User: The target is a HEPN domain-containing protein from the Patescibacteria group: MKDIIKRWIEFAGADFDVARRLFNSPRPNSWTYALIIWHCHQTVEKMLKMVALKNGKELLKIHDLLHLAKQAEVNNFPEEHGDFLYDLNKYYFSPHYPDINYSKPYPKSDRTIAVKYLNKTEKIFKWLKAYNSPKK

The starting minibinder is: MKISKEEFEKLMEKEKEFIEKMLEAADNEEFKENFKDYLKIFMEIYKERIKKGNTEEVLEEYQDFKGMLIMLIEMAKEN

Here is the predicted structure of the unmutated complex.
């Protein structure tokens, strides 16, 4: 159990590292910013799955961050992080799960959005990394 | 699903070649400018994940990644 928890945290951290490295690329453009935010989504997804494992819950093979947070039963989850999950959900896109994007096939992005989402992802990543299971 | 580390690395090199050909067909210089660095970073991460012996999970993540890249490349053709 501890080794699998560590692995999920490492994989999530790697996705966040991709997002940061892309942000620092020589000439980022709208495509670069979309990729940054997609990796922010993957960072949070993996950390929510890590919390599910810590709380003894089943790992669901889904990408919906709100559903993952509810299924993981994240205790004392700050409202600001929950609000961010709703926003971040919009930026996951895949041919295999088109319904997660509702009527929008792909939301465009820019530097302002990417900076905001990188900062919020870092905060929620650190919060989830420090998460302790309840009464344990 | 039952894929060795060597087989996965060979697959990733073949998939890299496929994606690079799609990028050339898209003929979008702005998209290409940063994409080669991204692909390099991504490949490094996936090679590290495979070294940790979780091949099935990594292959599933790659399929999601490939779907995302194909969608982005198709959008780059339109712009």
């Amino acid at each position: 159990m501890k080794d699998i928890i560590k692995r999920w945290i490492e994989f999530a951290g790697a996705d966040f590292d991709v997002a940061r490295r892309l942000f620092n690329s020589p000439r980022p453009n709208s495509w670069t910013y979309a990729l940054i935010i997609w990796h922010c989504h993957q960072t949070v997804e993996k950390m929510l799955k890590m919390v599910a494992l810590k709380n003894g819950k089943e790992l669901l093979k889904i990408h919906d961050l709100l559903h993952l947070a509810k299924q993981a039963e994240v205790n004392n989850f700050p409202e600001e992080h929950g609000d961010f999950l709703y926003d971040l959900n919009k930026y996951y896109f895949s041919p295999h799960y088109p319904d997660i994007n509702y009527s929008k096939p792909y939301p465009k992005s820019d530097r302002t959005i990417a900076v905001k989402y990188l900062n919020k992802t870092e905060k929620i990543f650190k919060w989830l990394k420090a998460y302790n299971s309840p009464k344990k | 699903m039952k894929i060795s580390k060597e087989e996965f690395e060979k697959l990733m090199e073949k998939e890299k070649e496929f994606i690079e050909k799609m990028l050339e067909a898209a003929d979008n210089e702005e998209f290409k400018e940063n994409f080669k660095d991204y692909l390099k970073i991504f490949m490094e991460i996936y090679k590290e994940r495979i070294k940790k012996g979780n091949t099935e999970e990594v292959l599933e993540e790659y399929q999601d990644f490939k779907g995302m890249l194909i969608m982005l490349i198709e959008m780059a053709k339109e712009n």

Model: All structures and binding outcomes here are computed predictions, not measurements.

User: The first step is N28Y/Y38R. Binder Asn28 has no steady contact, while Tyr38 lies against target Val18, Leu22 and Leu35 and hydrogen-bonds to His39. Is this variant a stronger binder?

Model: No, it's predicted to be far weaker, so the starting sequence remains the working design. No reliable binding arrangement emerges. Putting a charge against that hydrophobic patch may be costly.

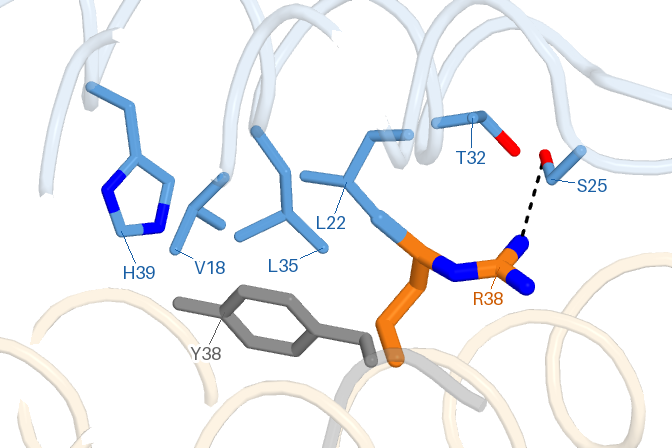
Y38R near target Leu22, Leu35 and His39, with the old side chain gray, the new orange and target residues blue. The close-ups each come from a single predicted structure, whose polar contacts are dashed; the text follows the consensus of the predictions, so the two can differ.

User: Binder Ile41 touches target Val18 and Arg21, Asp64 hydrogen-bonds to target His63, and Leu72 meets target Trp31, Leu35 and Phe93. Is binding better after I41Y/D64E/L72Q, or not?

Model: It's predicted to be much worse. The binder again has no reliable placement, perhaps because polar glutamine suits leucine's hydrophobic surroundings poorly.

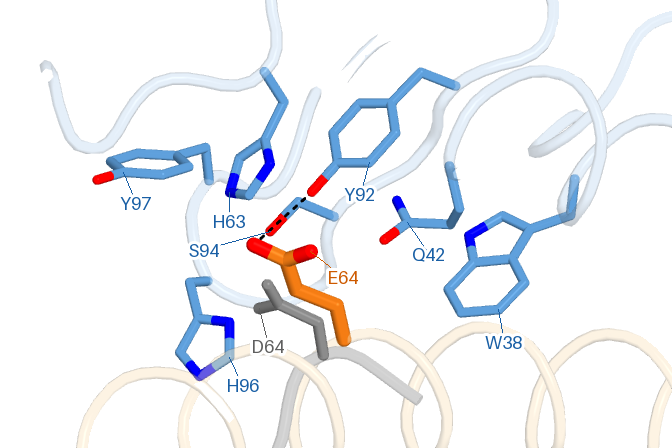
D64E near target Trp38, His63 and His96.

User: Binder Glu30 contacts target Asn29, and Asn34 hydrogen-bonds to target Arg27's backbone. What is the expected affinity change for E30K/N34D?

Model: None to speak of, so neither mutation is kept. Lys30 only grazes the target and Asp34 bonds to target Asn29, possibly an even trade.

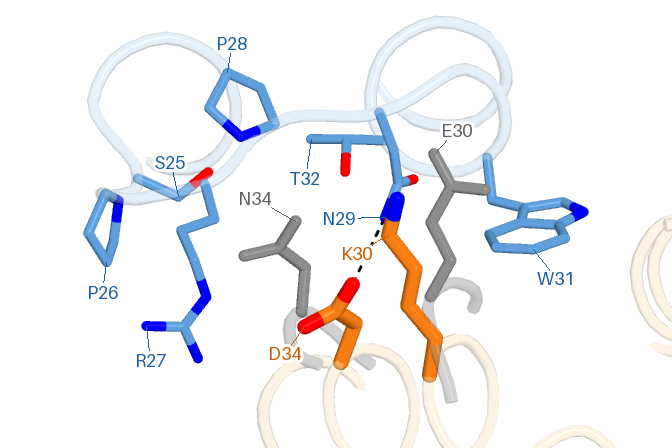
N34D and E30K near target Arg27 and Asn29.

User: Binder Arg49 touches target Phe11 and pairs with Asp15, but sits near the target's like-charged Lys46. Binder Glu78 has no steady contact. Is R49M/E78K a stronger binder?

Model: Yes, it's predicted to be stronger and becomes the working design. Met49 rests against target Glu10, Phe11 and Ala14, while Lys78 finds no steady partner. Nonpolar packing and less repulsion may outweigh the lost salt bridge, though neither mutation is tested alone.

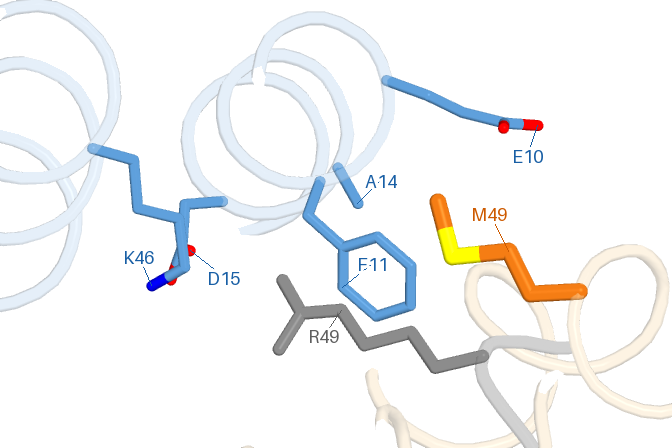
R49M near target Phe11, Asp15 and Lys46.

User: Binder Phe31 touches target Trp31, Ile45 covers target Ala14, Asp17 and Val18, and Tyr46 meets target Phe11 and Ala14. Is binding better after F31L/I45W/Y46H, or not?

Model: No, modelled binding is far worse. Leu31 still meets target Trp31, but Trp45 keeps only target Val18 and His46 just brushes target Phe11. Tryptophan may be too bulky against this helix.

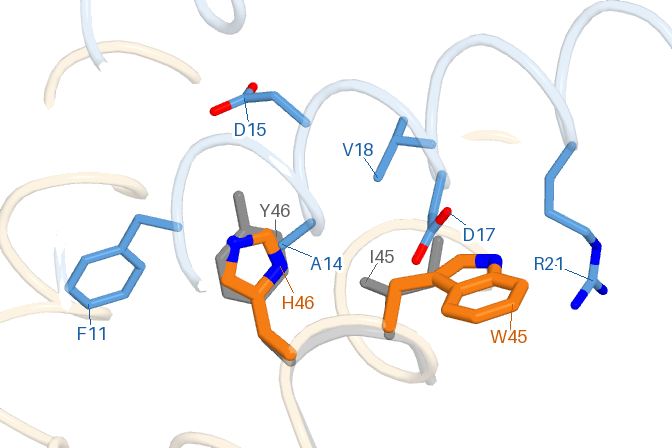
I45W and Y46H near target Phe11, Ala14 and Val18.

User: Binder Asn34 now hydrogen-bonds to target Asn29, and Asp64 touches target Trp38. What is the expected affinity change for N34K/D64Q?

Model: An increase, and both mutations join the working design. Lys34 bonds to the backbone of target Pro26 and Arg27, while Gln64 skims target Trp38 and His63. Lysine's reach toward the loop's carbonyls may help, as may removing the charge at 64.

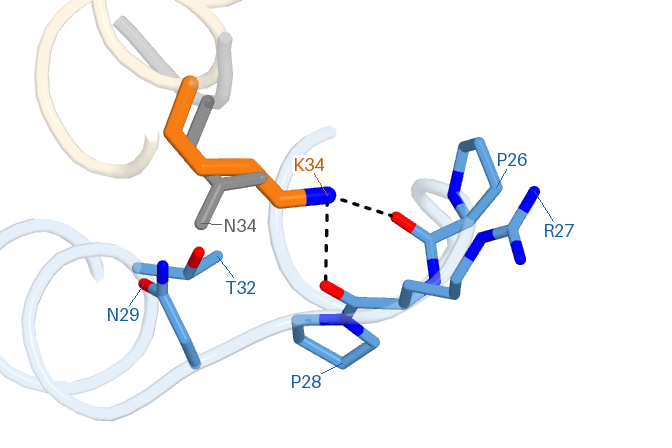
N34K near target Pro26, Arg27 and Asn29.

User: Binder Ile45 and Met49 flank target Ala14, and Glu61 forms a salt bridge with target Lys46. Is I45T/M49N/E61H a stronger binder?

Model: No, it's predicted to be weaker. Thr45 loses target Asp17, and Asn49 and His61 touch only target Phe11. Thinner packing and the missing salt bridge are plausible causes.

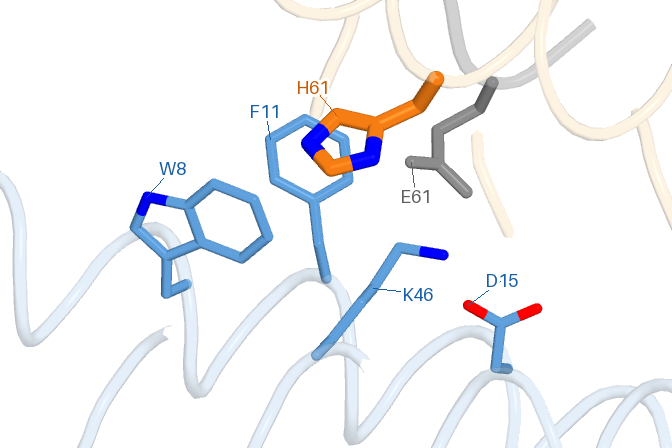
E61H near target Phe11, Asp15 and Lys46.

User: Binder Ile45 covers target Ala14, Asp17 and Val18, Met71 touches target Phe93, and Met75 touches target Trp31. Is binding better after I45V/M71Y/M75W, or not?

Model: Better, yes, by prediction, and all three carry forward. Val45 adds target Arg21, Tyr71 spans target Phe93, Ile100, Tyr102 and Tyr106, and Trp75 stays on target Trp31. Rings probably suit this aromatic surface, but the credit can't be divided.

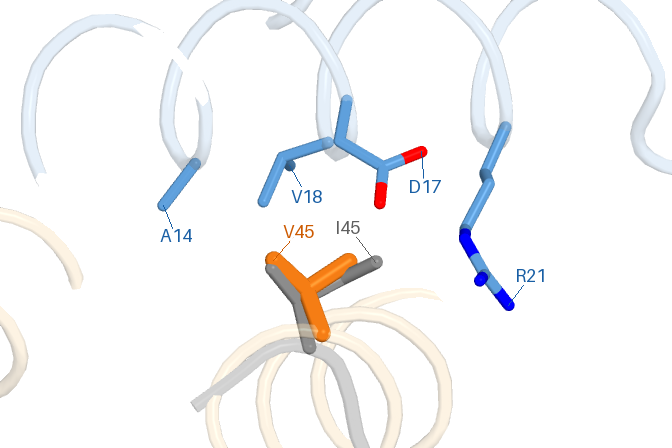
I45V near target Ala14, Asp17, Val18 and Arg21.

User: Binder Tyr38 now bonds to target Thr32, Leu72 grazes target Trp31, and Glu74 touches target Tyr102. What is the expected affinity change for Y38R/L72V/E74V?

Model: A decrease. The valines touch target Trp31 and Tyr102, and Arg38 bonds to target His39. Its charge may be unwelcome against target Leu22 and Leu35.

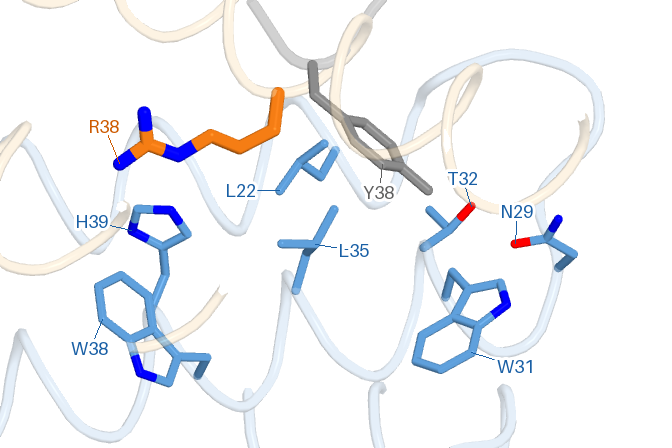
Y38R near target Leu22, Thr32, Leu35 and His39.

User: Binder Lys34 bonds to the target's loop backbone, and Ile41 touches target Val18, Arg21 and Leu22. Is K34N/I41Y a stronger binder?

Model: No, it's predicted to bind about as well, and the working design stays. Asn34 loses those bonds, while Tyr41 lies along target Arg21, Leu22 and Ser25. The effects may offset each other.

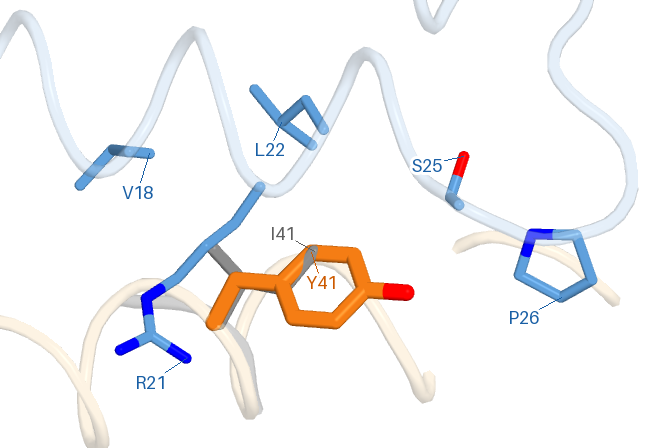
I41Y near target Arg21, Leu22 and Ser25.

User: Binder Tyr46 touches target Phe11 and Ala14, and Glu57 pairs with target Arg7. Is binding better after Y46F/E57R, or not?

Model: It's predicted to be worse. Phe46 keeps both contacts, while Arg57 meets target Trp8 and Phe11 without the salt bridge. Charge reversal is the likelier cause.

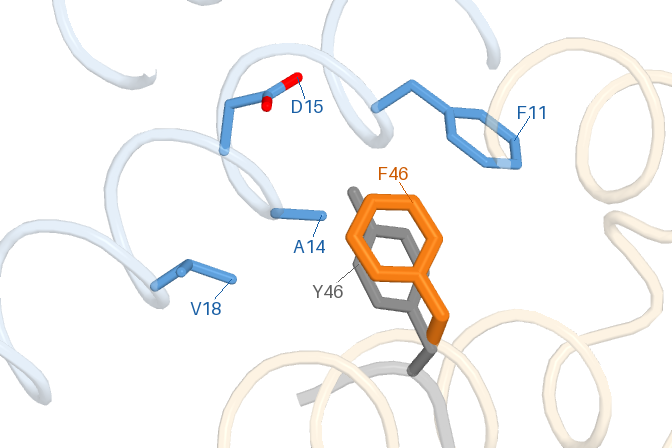
Y46F near target Phe11 and Ala14.

User: Binder Glu30 bonds to target Asn29, Met68 nestles among target Leu35, Trp38, Phe93 and Tyr106, and binder Trp75 touches target Trp31. What is the expected affinity change for E30F/M68L/W75Y?

Model: A decrease. Phe30 loses the hydrogen bond and Leu68 misses target Tyr106. These losses may outweigh Tyr75's added contacts with target Tyr102, Pro105 and Tyr106.

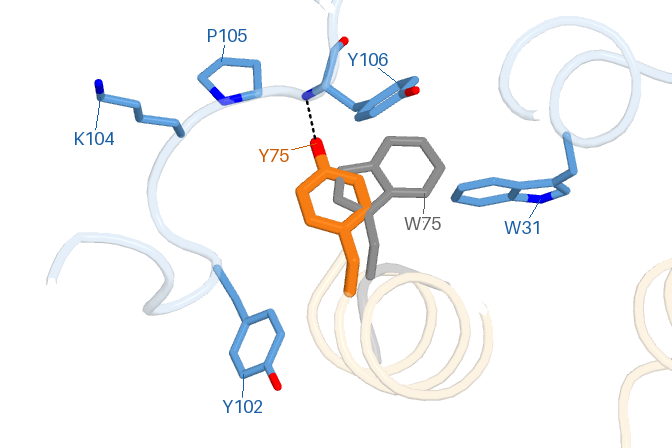
W75Y near target Trp31, Tyr102 and Pro105.

User: Binder Tyr46 rests on target Phe11 and Ala14, and Met68 sits in that same hydrophobic cluster. Is Y46L/M68V a stronger binder?

Model: No, it's modelled as far weaker. Leu46 has no steady contact, and Val68 keeps only target Trp38 and Phe93. Both seem too short.

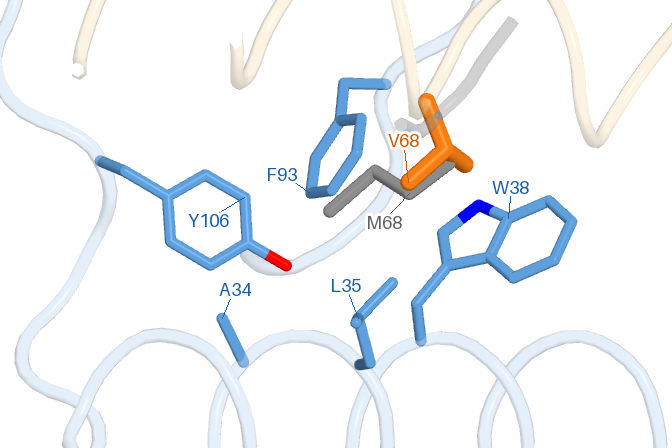
M68V near target Leu35, Trp38, Phe93 and Tyr106.

User: Binder Val45 covers target Ala14, Asp17, Val18 and Arg21. Binder Met68 occupies the cluster, and Leu69 brushes target Leu35. Is binding better after V45A/M68F/L69Q, or not?

Model: No, predicted binding is worse. Ala45 keeps only target Asp17, although Phe68 adds target Ala34 and Gln69 reaches target Trp31. Lost packing at 45 may dominate.

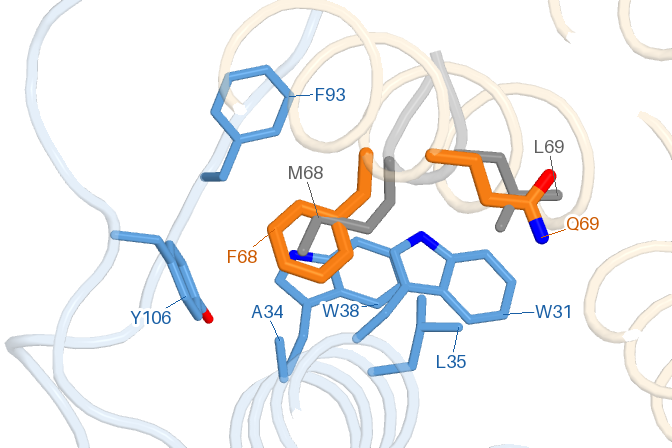
M68F and L69Q near target Trp31, Ala34 and Leu35.

User: Binder Tyr71 spans target Phe93, Ile100, Tyr102 and Tyr106, and binder Lys78 now touches target Tyr102. What is the expected affinity change for Y71D/K78M?

Model: A decrease. Asp71 instead meets target Pro95 and bonds to His96, while Met78 has no steady partner. Uncovering the aromatic patch probably costs more than the bond returns.

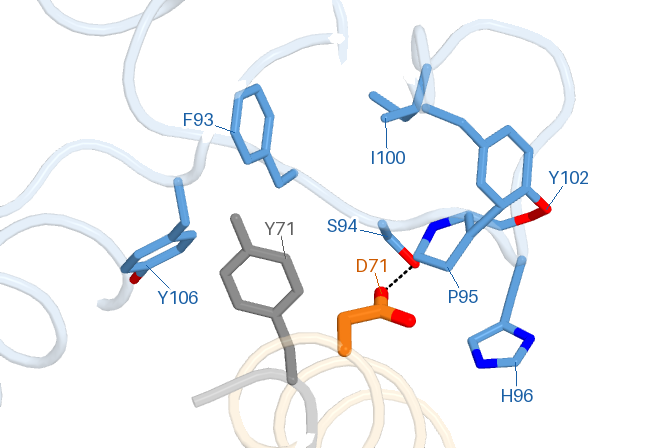
Y71D near target Phe93, His96 and Tyr102.

User: Binder Glu30 bonds to target Asn29, and Val45 sits against the target helix around Val18. Is E30S/V45Q a stronger binder?

Model: No, it's predicted to be much weaker. Ser30 makes only glancing contact, while Gln45 gains hydrogen bonds to target Asp17 and Arg21. These may not repay burying an amide beside target Ala14 and Val18.

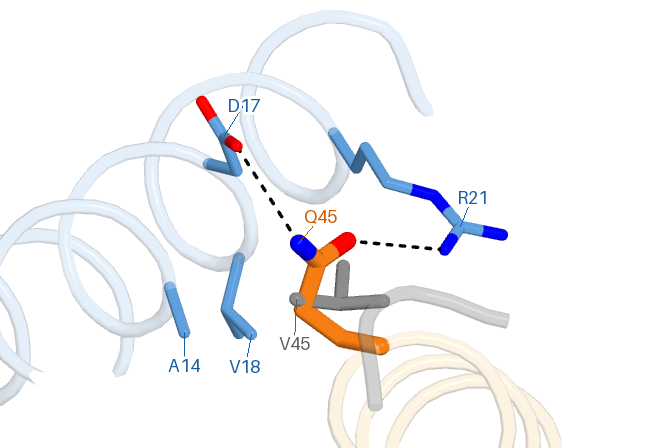
V45Q near target Asp17, Val18 and Arg21.

User: Binder Gly67 grazes target Phe93 and Pro95, and Lys78 touches target Tyr102. Is binding better after G67S/K78D, or not?

Model: Computed binding is worse. Ser67 settles against target Pro95, and Asp78 loses target Tyr102. That loss or crowding at 67 could be responsible.

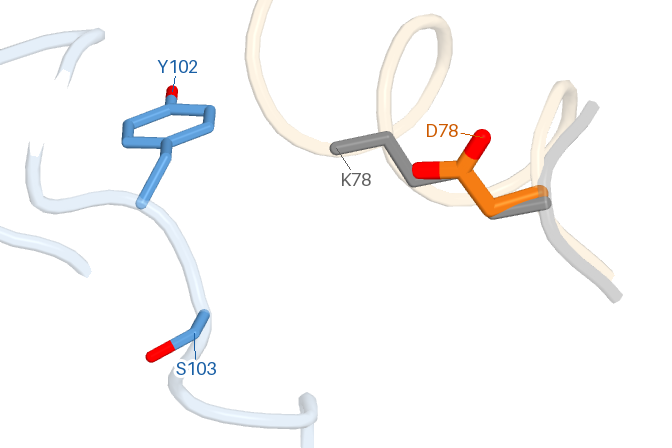
K78D near target Tyr102 and Ser103.

User: Binder Asn28 now touches target Trp31, and Glu57 touches target Phe11 while pairing with Arg7. What is the expected affinity change for N28W/E57Y?

Model: A large decrease. Both new rings keep the same neighbours, but the salt bridge disappears. That may contribute, though the contacts don't explain so large a drop.

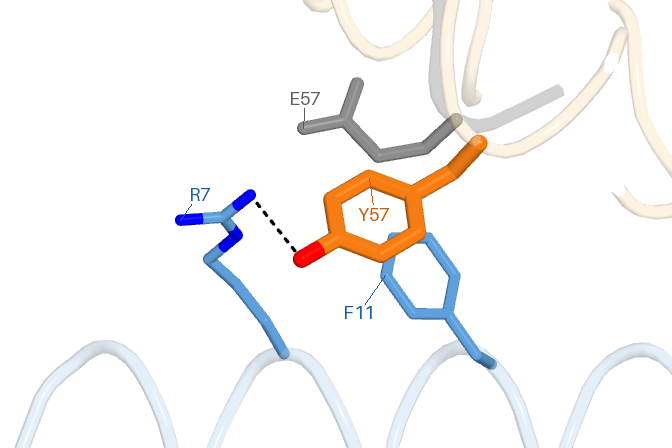
E57Y near target Arg7 and Phe11.

User: Binder Glu30, Glu57 and Lys78 engage target Asn29, Arg7 and Tyr102, respectively. Is E30K/E57D/K78G a stronger binder?

Model: No, it's predicted to be weaker. Asp57 preserves the salt bridge, but Lys30 hardly reaches target Asn29 and Gly78 loses contact. Those losses may explain it, and glycine may also loosen the helix.

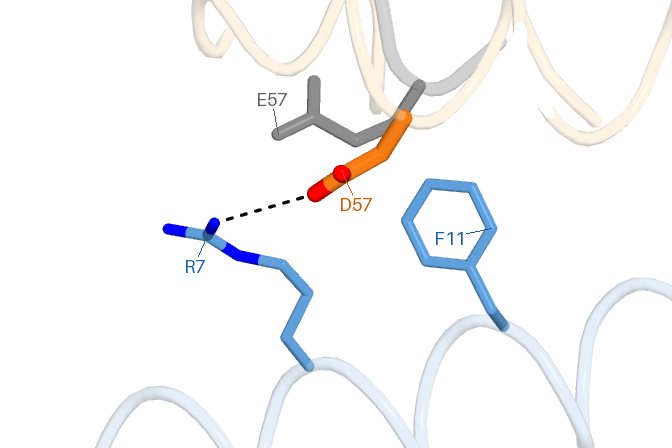
E57D near target Arg7 and Phe11.

User: Which design comes out best?

Model: The working design carrying N34K/I45V/R49M/D64Q/M71Y/M75W/E78K is predicted to bind far better than the start, with a confidently modelled interface: MKISKEEFEKLMEKEKEFIEKMLEAADNEEFKEKFKDYLKIFMEVYKEMIKKGNTEEVLEEYQQFKGMLIYLIEWAKKN

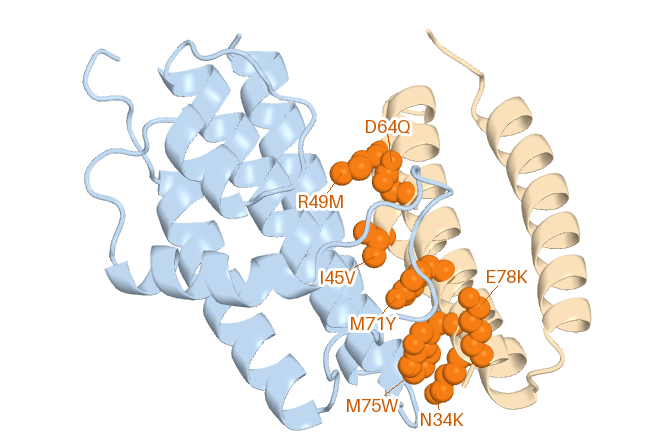
The final complex, with the target pale blue, the binder pale orange and mutated side chains as orange spheres.

User: What does this target want from a binder?

Model: The predictions favor a hydrophobic face on the binder's second and third helices, though each preference is inferred from grouped mutations. Along the target helix bearing Phe11, Ala14 and Val18, that means compact, nonpolar Val45, aromatic Tyr46 and flexible Met49. Binder Tyr38 covers target Leu22 and Leu35, Met68 reaches between target Trp38 and Tyr106, and rings at binder positions 71 and 75 meet target Phe93 and Trp31.

Around that face, they favor binder Glu30 and Lys34 bonding to the target's loop, Glu57 and Glu61 opposite target Arg7 and Lys46, and Lys78 beside target Tyr102. They disfavor charge at binder positions 38 or 71, bulky, tiny or polar residues at 45, shorter side chains at 46 or 68, and losing the acid at 57.